Designing a minibinder against YybR

The target was YybR, a putative helix-turn-helix transcriptional regulator, and the sequence used may represent just one domain of it.

Target sequence: MTVAETKVKAAREREEACLTPCPIERGMRIIGGKWKGSILWHLQDGPMRFNELTRQLGGASKKMVDQRLKEMEQQGLVSRHVLSTRPIAVAYEITEFGRSSLAVLDQLRAWAEQHQL

The site included a helical stretch from Ile24 to Arg29, a loop bearing Lys34 and Trp35, and the C-terminal region from Leu105 to Leu117. Facing it was a 74-residue binder with three helices.

Starting design: MKVDLKDLTPEEKWMAELLGGLVGIAGISDKKYFQRLVNIYVEGVDDPEEVERDREIAEAFYEKVIERMKKEAS

Computed backbone of the complex, before any changes:
């Protein structure tokens, strides 16, 4: 046994492949939910407060935006910043992981436009 | 299906481009698999009419992309 670390890593990757949905479905669960791409797009130029973000999305209910932001914070796509507590003010900021995810979405959109889909 | 793909809201356009890109780039031609991706997209949307419109748009766009790809392959 010359490389125990490599052997453990390989076994772990096989278990994950057997126990989890295919990579496309896993990626879709992270970045593919309704409003997630639009949220990332609007946050790319800096943090936004919840009410401003909701207005920018146009047509999204506050409940829906709140639910998506909680998911995205848990997934590491955005970070939540408490700006003050009296009165309470919160802003959301895109993370490095969120920016890389937005880049993937931009590639899909560019491909779709190129082929006039 | 009576969805006008030319009058999509910005978010509907995001959906169409995301799902269409996955169909075209990843070669997802299985309709049941596509429907699972649509289900993931609409997960948590609480307005049933909004969900129904999203599904109609996704289905119409799926059929458009599949038809285009078959035409180009012939």
């Amino acid at each position: 046994m010359t490389v125990a670390e490599t052997k453990v890593k390989a076994a772990r990757e096989r278990e994950e492949a057997c126990l989890t949905p295919c990579p496309i479905e896993r990626g879709m669960r992270i970045i593919g939910g309704k409003w997630k791409g639009s949220i990332l797009w609007h946050l790319q130029d800096g943090p936004m407060r919840f009410n401003e973000l909701t207005r920018q999305l146009g047509g999204a209910s506050k409940k829906m935006v709140d639910q998506r932001l909680k998911e995205m914070e848990q997934q590491g796509l955005v970070s939540r910043h408490v700006l003050s507590t009296r009165p309470i003010a919160v802003a959301y900021e895109i993370t490095e992981f969120g920016r890389s995810s937005l880049a993937v979405l931009d590639q899909l959109r560019a491909w779709a436009e190129q082929h006039q889909l | 299906m009576k969805v006008d793909l030319k009058d999509l809201t910005p978010e509907e356009k995001w959906m169409a481009e995301l799902l269409g890109g996955l169909v075209g780039i990843a070669g997802i031609s299985d309709k049941k698999y596509f429907q699972r991706l649509v289900n993931i997209y609409v997960e948590g949307v609480d307005d049933p009419e909004e969900v129904e419109r999203d599904r109609e748009i996704a289905e119409a766009f799926y059929e458009k992309v599949i038809e285009r790809m078959k035409k180009e392959a012939s």

Structures and outcomes alike came from computer predictions, and real binding may differ.

The first mutant was p.Glu17Pro + p.Leu18Asp + p.Ile25Leu + p.Phe61Val. In the binder's first helix, Glu17 formed a salt bridge with target Arg109, Leu18 touched Met28 and Gly32, and Ile25 touched Trp111; Phe61, in the third helix, met target Leu117. Predicted affinity fell. Asp18 took over the salt bridge but lost the hydrophobic contacts, and Val61 lost touch with the target. Proline may also have strained the helix.

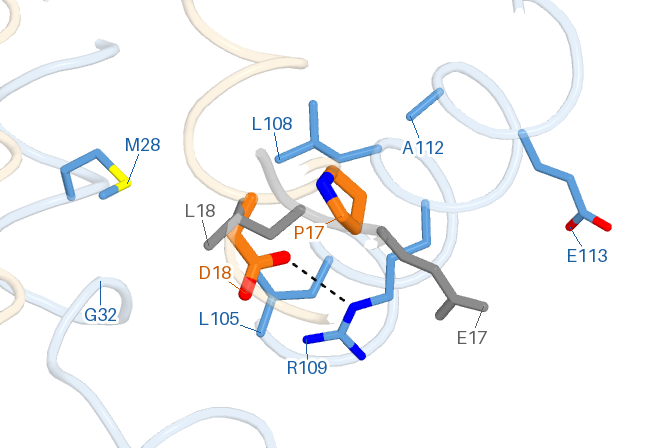
The changes p.Glu17Pro + p.Leu18Asp near target Met28, Gly32 and Arg109, with old side chains gray, new ones orange and target residues blue. Here and below, any dashes link polar atoms that lie close in one sampled model; a bond that most other predictions lack is treated as absent in the text.

Next came p.Glu11Gln + p.Ala26Met, both in the first helix. Glu11 lay against target Lys34 and Trp35, hydrogen bonding to Ser38 and the Trp35 backbone, while Ala26 grazed target Ile24. Computed binding held steady. Gln11 kept the Ser38 bond but not the backbone one, and Met26 settled against Ile24, perhaps in compensation. The starting design stayed ahead.

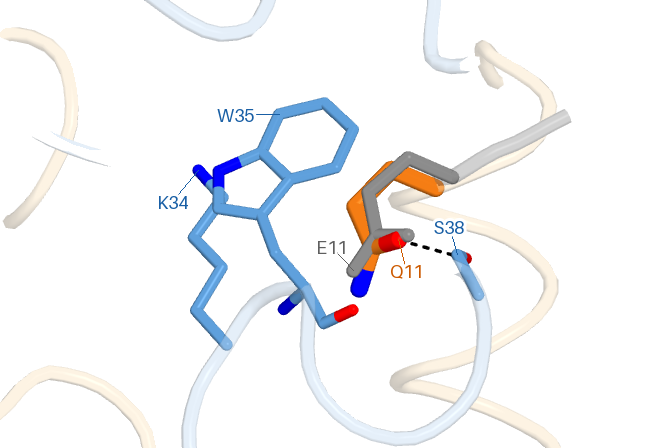
The change p.Glu11Gln beside target Lys34, Trp35 and Ser38.

In p.Leu19Thr + p.Ile25Val + p.Ile40Met, the original residues touched target Met28, Trp111 and, for Ile40 in the second helix, Glu25, Met28 and Arg29. The modelled interaction got much weaker, with no reliable placement of the binder. Disturbing three hydrophobic contacts at once may have been too much.

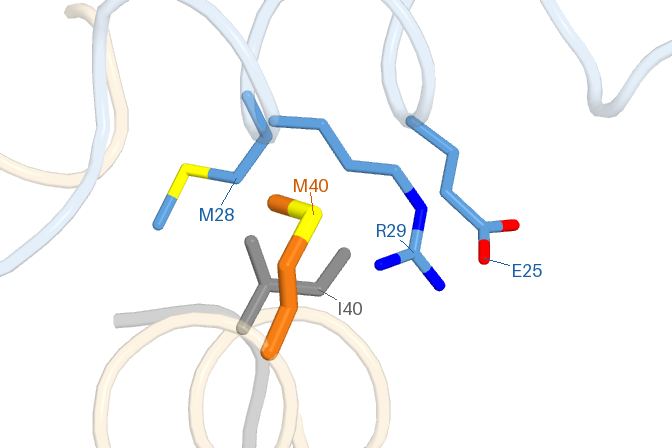
The change p.Ile40Met, laid onto the earlier design's pose, near target Glu25, Met28 and Arg29.

The mutant p.Glu11Asp + p.Leu18Pro altered the binder's links to target Lys34, Trp35 and Ser38, and to Met28 and Gly32. Computed binding went down. Asp11, probably too short, lost both hydrogen bonds. Pro18 shifted to target Leu105 and Leu108, and the Arg109 salt bridge vanished, suggesting a distorted helix.

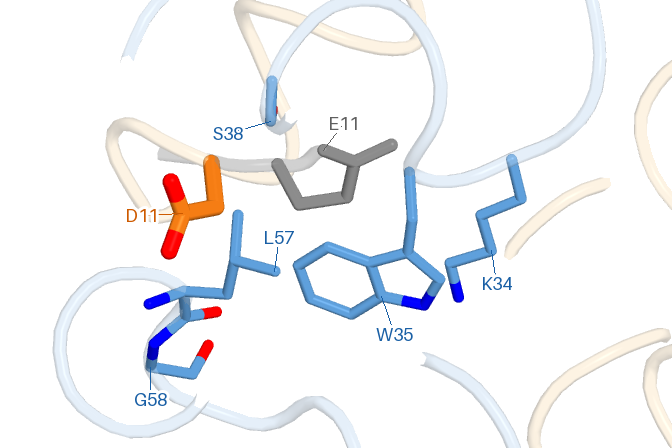
The change p.Glu11Asp near target Lys34, Trp35 and Ser38.

Then came p.Lys13Arg + p.Trp14Met, in the first helix. Lys13 had no lasting contact, whereas Trp14 touched target Gly37, Ser38, Trp41, Leu105 and Arg109. Predicted affinity rose, making this the best design so far. Arg13 hydrogen bonded to the target's Leu117 backbone, Met14 kept only Gly37 and Arg109, and binder Leu18 reached Leu105. A slimmer side chain may have let the helix settle, though either change could have been responsible.

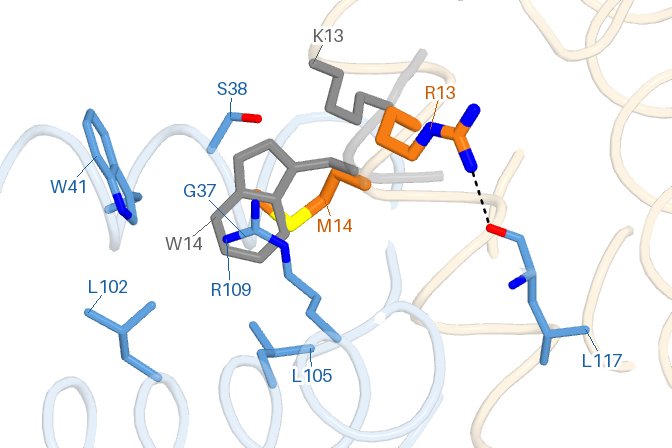
The changes p.Trp14Met + p.Lys13Arg with target Gly37, Ser38, Arg109 and Leu117.

On that background, p.Leu22Val + p.Ile40Gln + p.Phe61Ile replaced residues touching, respectively, target Ile24 and Leu108, the Glu25, Met28 and Arg29 patch, and Leu117. Computed binding dropped sharply, and no trustworthy complex emerged. Smaller or more polar side chains plausibly covered these surfaces less well.

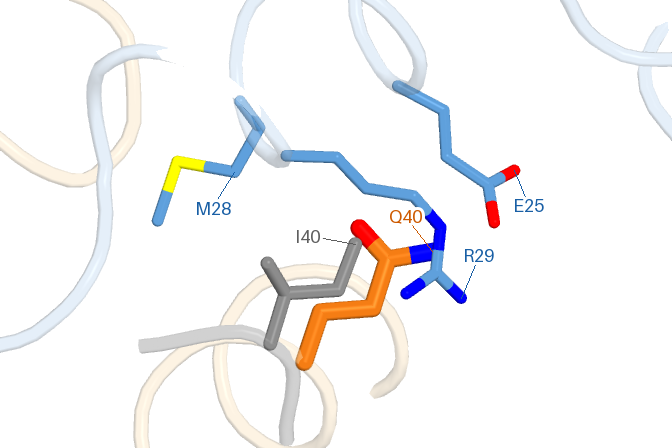
The change p.Ile40Gln, laid onto the earlier design's pose, beside target Glu25, Met28 and Arg29.

In p.Glu11His + p.Glu50Asn + p.Lys64Arg, Glu11 had held the target's Lys34 loop and Ser38. In the third helix, Glu50 paired with target Lys34, and Lys64 met Gln116 and Leu117. Predicted affinity hardly moved, and the changes were not kept. His11 preserved the Ser38 bond and Arg64 matched the lysine's contacts. Salt bridges from binder positions 17 and 50 disappeared, possibly offset by new packing elsewhere.

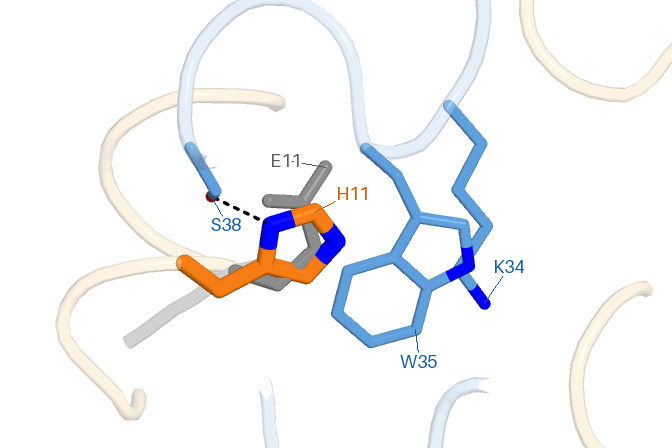
The change p.Glu11His with target Lys34, Trp35 and Ser38.

The next mutant was p.Leu18Met + p.Gly20Ala + p.Glu43Asp + p.Phe61Thr. Leu18 touched target Met28, Gly32 and Leu105, and Gly20 brushed Trp111. Glu43, in a loop, bonded to target Arg29 and Arg68, and Phe61 touched Leu117. The modelled interaction got stronger, and this became the best design so far. Met18 kept the same partners and Ala20 made only light contacts, while the Arg29 salt bridge and position 61's contact were lost. The contacts do not explain the gain; alanine may have steadied the first helix.

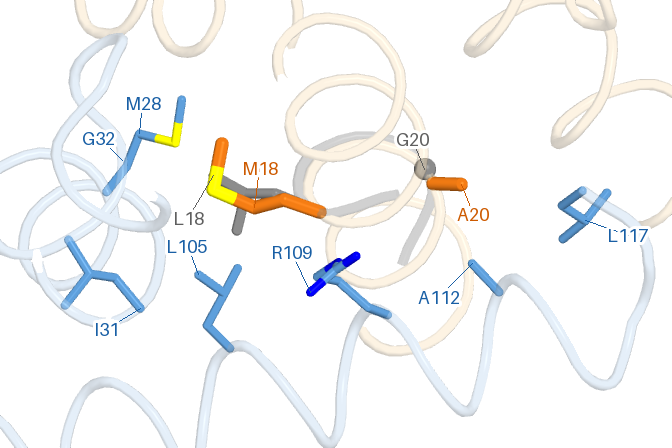
The changes p.Leu18Met + p.Gly20Ala near target Met28, Gly32, Leu105 and Ala112.

With p.Glu11Ile + p.Glu17Lys + p.Leu22Phe + p.Asp43Thr, the residues replaced had engaged target Trp35 and Ser38, Arg109, Leu108, and Arg68, respectively. Predicted affinity fell. Phe22 added target Ile24 and Met28, and Thr43 kept its backbone bond. However, Ile11 could not supply the glutamate's hydrogen bonds, and Lys17 put a positive charge beside Arg109, both likely costs.

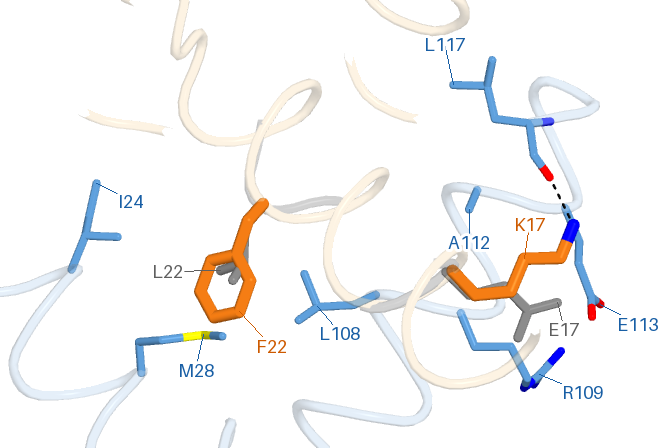
The changes p.Glu17Lys + p.Leu22Phe with target Ile24, Met28, Leu108 and Arg109.

In p.Leu22Gln + p.Ile40Leu, Leu22 had rested on target Leu108, and Ile40 on Glu25, Met28 and Arg29. Computed binding went down steeply. Leu40 kept all those partners, while Gln22 only skimmed the target. A polar amide facing hydrophobic residues was the likelier problem, though the shape of position 40 may also have mattered.

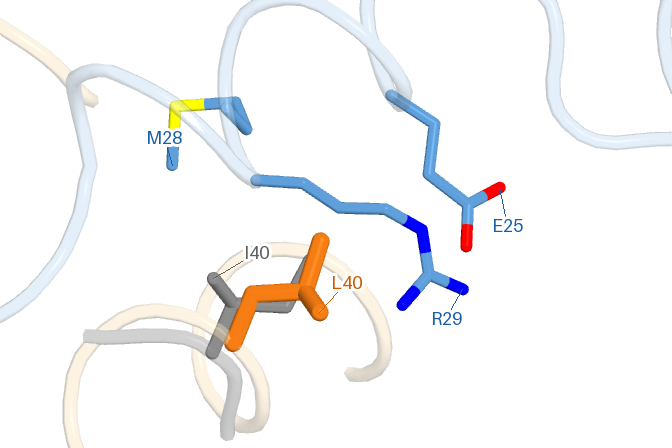
The change p.Ile40Leu against target Glu25, Met28 and Arg29.

The pair p.Met18Gln + p.Val65Phe replaced a contact with target Met28, Gly32 and Leu105 and a third-helix contact with Leu117. The modelled interaction weakened. Phe65 added target Trp111, but Gln18 retained only Leu105, suggesting that this patch suited a nonpolar side chain.

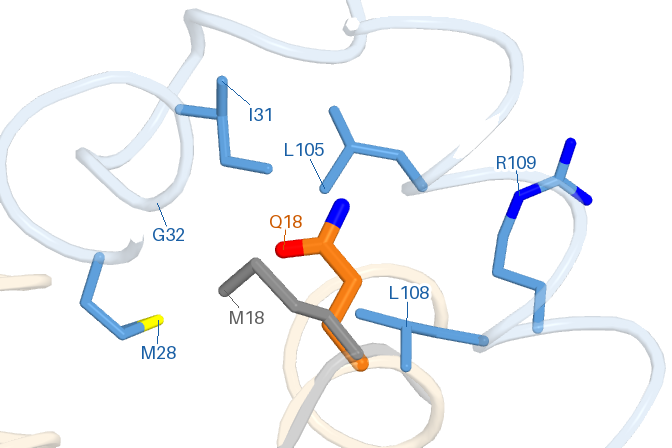
The change p.Met18Gln near target Met28, Gly32 and Leu105.

Next was p.Glu17Leu + p.Asp43Ala + p.Val45Ala + p.Val65Leu, at residues contacting target Arg109, Arg68, Lys34 and Leu117, respectively. Predicted affinity fell a long way. Ala43 and Leu65 kept their contacts, but Leu17 could form no salt bridge, Ala45 left Lys34, and binder Asp46 lost its pairing with target Lys63. The losses probably added up.

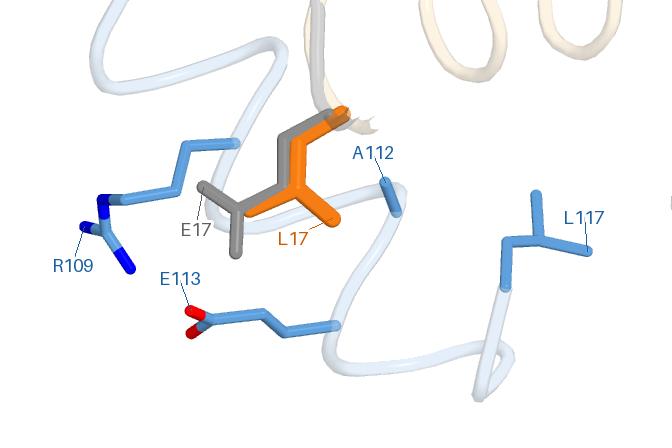
The change p.Glu17Leu beside target Arg109, Ala112 and Glu113.

In p.Glu11Met + p.Glu72Leu, Glu11 had hydrogen bonded to target Trp35 and Ser38, while Glu72, late in the third helix, grazed His115. The modelled interaction became far weaker. Met11 still lay against the target but made neither bond, Leu72 had no lasting contact, and binder Arg68 lost its bond to the His115 backbone. Losing polar anchors at both ends was a plausible cause.

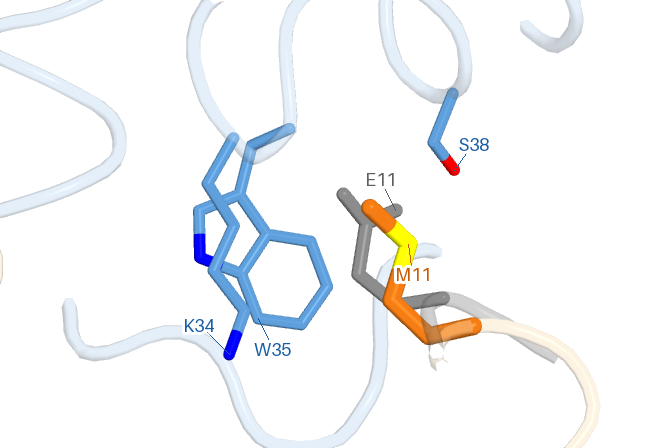
The change p.Glu11Met with target Lys34, Trp35 and Ser38.

The mutant p.Ile40Val + p.Val45His altered the binder's contact with target Glu25, Met28 and Arg29, and its loop contact with Lys34. Computed binding declined. His45 kept Lys34 and added target Met64, but Val40 no longer reached Glu25, perhaps because it was one carbon smaller.

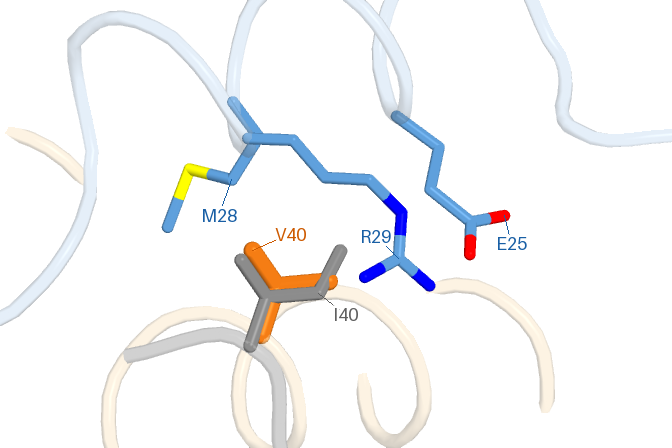
The change p.Ile40Val near target Glu25, Met28 and Arg29.

Both residues replaced in p.Glu11Phe + p.Asp54Arg touched target Lys34, with Asp54 forming a salt bridge from the third helix. Predicted affinity plunged, and the binder could not be placed with confidence. Arginine would likely repel the lysine, and phenylalanine could not reproduce the glutamate's hydrogen bonds.

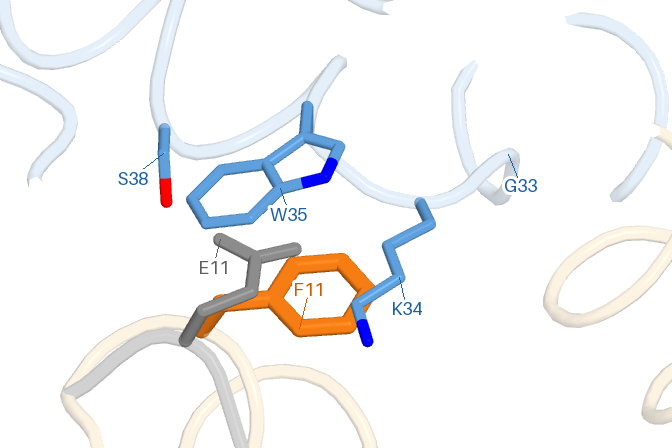
The change p.Glu11Phe, laid onto the earlier design's pose, by target Lys34, Trp35 and Ser38.

In p.Glu17Asp + p.Leu19Met + p.Ile25Leu, Glu17 had paired with target Arg109, Leu19 now only grazed Met28, and Ile25 touched Trp111. Computed binding was essentially unchanged, so the best design so far stood. Asp17 lost the salt bridge but stayed against Arg109, the other two kept their contacts, and binder Arg13 regained its bond to target Leu117. The bridge itself seemed dispensable here.

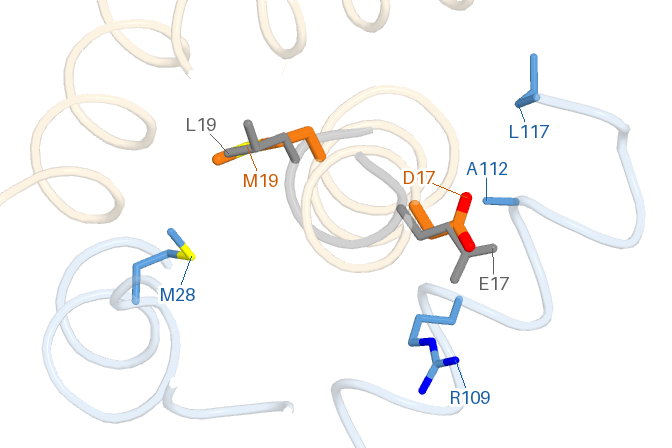
The changes p.Glu17Asp + p.Leu19Met near target Met28, Arg109 and Ala112.

Then came p.Met1Ser + p.Ala26Phe + p.Tyr33Phe. Met1 had no lasting contact, Ala26 brushed target Ile24, and Tyr33, in the second helix, hydrogen bonded to the target's Pro21 and Glu25 backbone. The modelled interaction strengthened, giving a new best design so far. Ser1 stayed clear, Phe26 lay on Ile24, and Phe33 touched Cys22 and Ile24. Two rings covering that hydrophobic spot may have outweighed the lost hydrogen bonds.

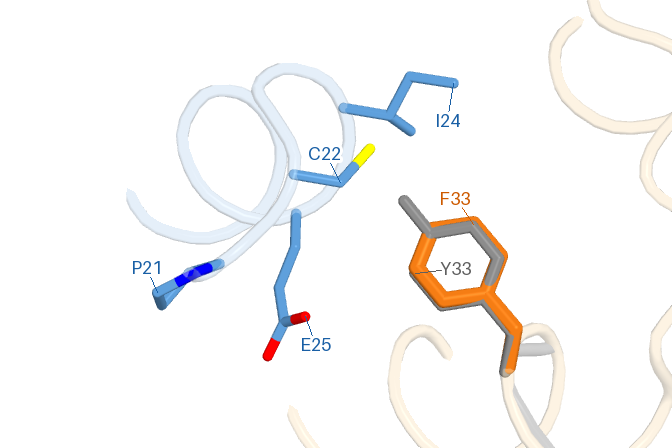
The change p.Tyr33Phe with target Pro21, Cys22, Ile24 and Glu25.

From there, p.Met14Trp + p.Met18Leu + p.Asp54Val + p.Val65Ile was tried. Met14 touched target Gly37, Ser38 and Arg109; Met18 touched Met28, Gly32 and Leu105; Asp54 paired with Lys34; and Val65 met Leu117. Computed binding went far down. Trp14 shifted toward target Trp41 and Leu102, Leu18 kept only Met28, and Ile65 held its contact. Val54 lost the salt bridge, which probably compounded a poorer fit of the first helix.

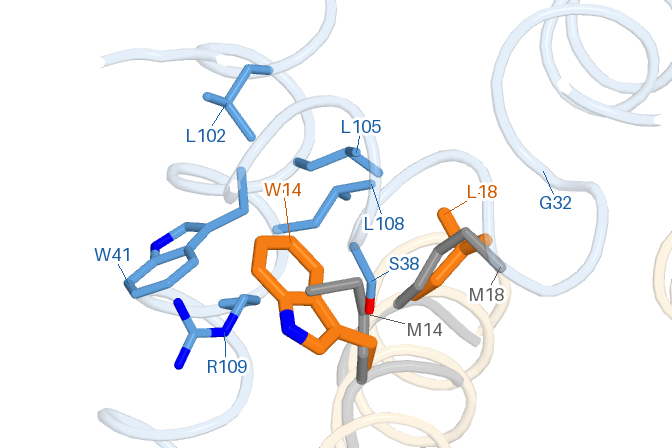
The changes p.Met14Trp + p.Met18Leu near target Gly32, Ser38, Trp41 and Leu105.

The mutant p.Met14Trp + p.Met18Leu + p.Phe33Tyr + p.Asp43Glu restored four starting residues. The methionines had spanned target Met28, Gly32, Gly37 and Ser38, while Phe33 touched Cys22 and Ile24, and Asp43 bonded to Arg68. Predicted affinity fell. Glu43 recovered the Arg29 salt bridge and Tyr33 its hydrogen bonds, but Trp14 left Ser38, and Leu18 left Met28 and Gly32. Snug nonpolar packing apparently counted for more.

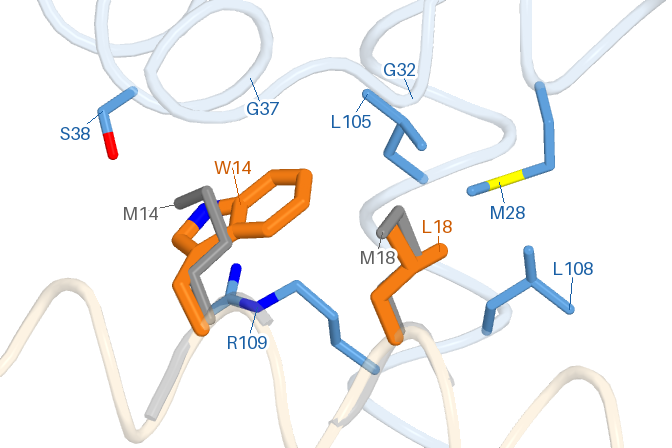
The changes p.Met14Trp + p.Met18Leu with target Met28, Gly32, Gly37 and Leu105.

The best design overall therefore carried p.Met1Ser + p.Lys13Arg + p.Trp14Met + p.Leu18Met + p.Gly20Ala + p.Ala26Phe + p.Tyr33Phe + p.Glu43Asp + p.Phe61Thr. Its predicted affinity was far above the starting design's, and its interface was modelled with confidence.

Final design: SKVDLKDLTPEERMMAEMLAGLVGIFGISDKKFFQRLVNIYVDGVDDPEEVERDREIAEATYEKVIERMKKEAS

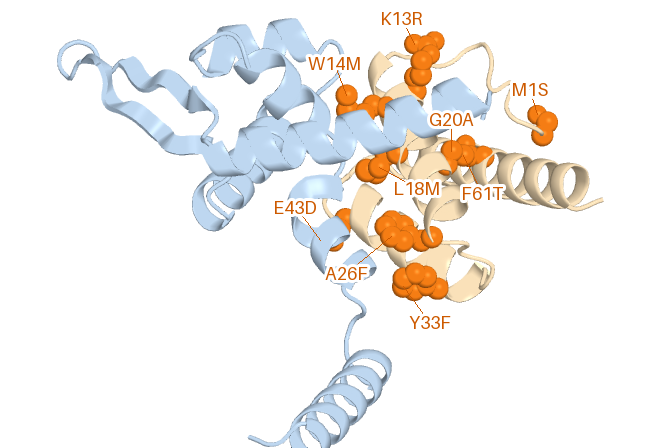
The whole final complex, with the target pale blue, the binder pale orange and side chains that differ from the start as orange spheres.

Changes always came in groups, so the lessons for individual positions remained inferences. The predictions favored a hydrophobic center: flexible methionines at binder positions 14 and 18 near the target's Gly37 and Gly32, leucine at 22 on Leu108, phenylalanines at 26 and 33 over Ile24, and isoleucine at 40 on Met28. Every mutant that replaced that isoleucine fared worse.

Around this center, the predictions favored a side chain at binder position 11 able to hydrogen bond with target Ser38, whether glutamate, glutamine or histidine. They also favored acidic residues at 17 and 54, facing target Arg109 and Lys34. They disfavored proline in the first helix, polar residues at 18 and 22, short or nonpolar ones at 11, and positive charge opposite those two basic target residues.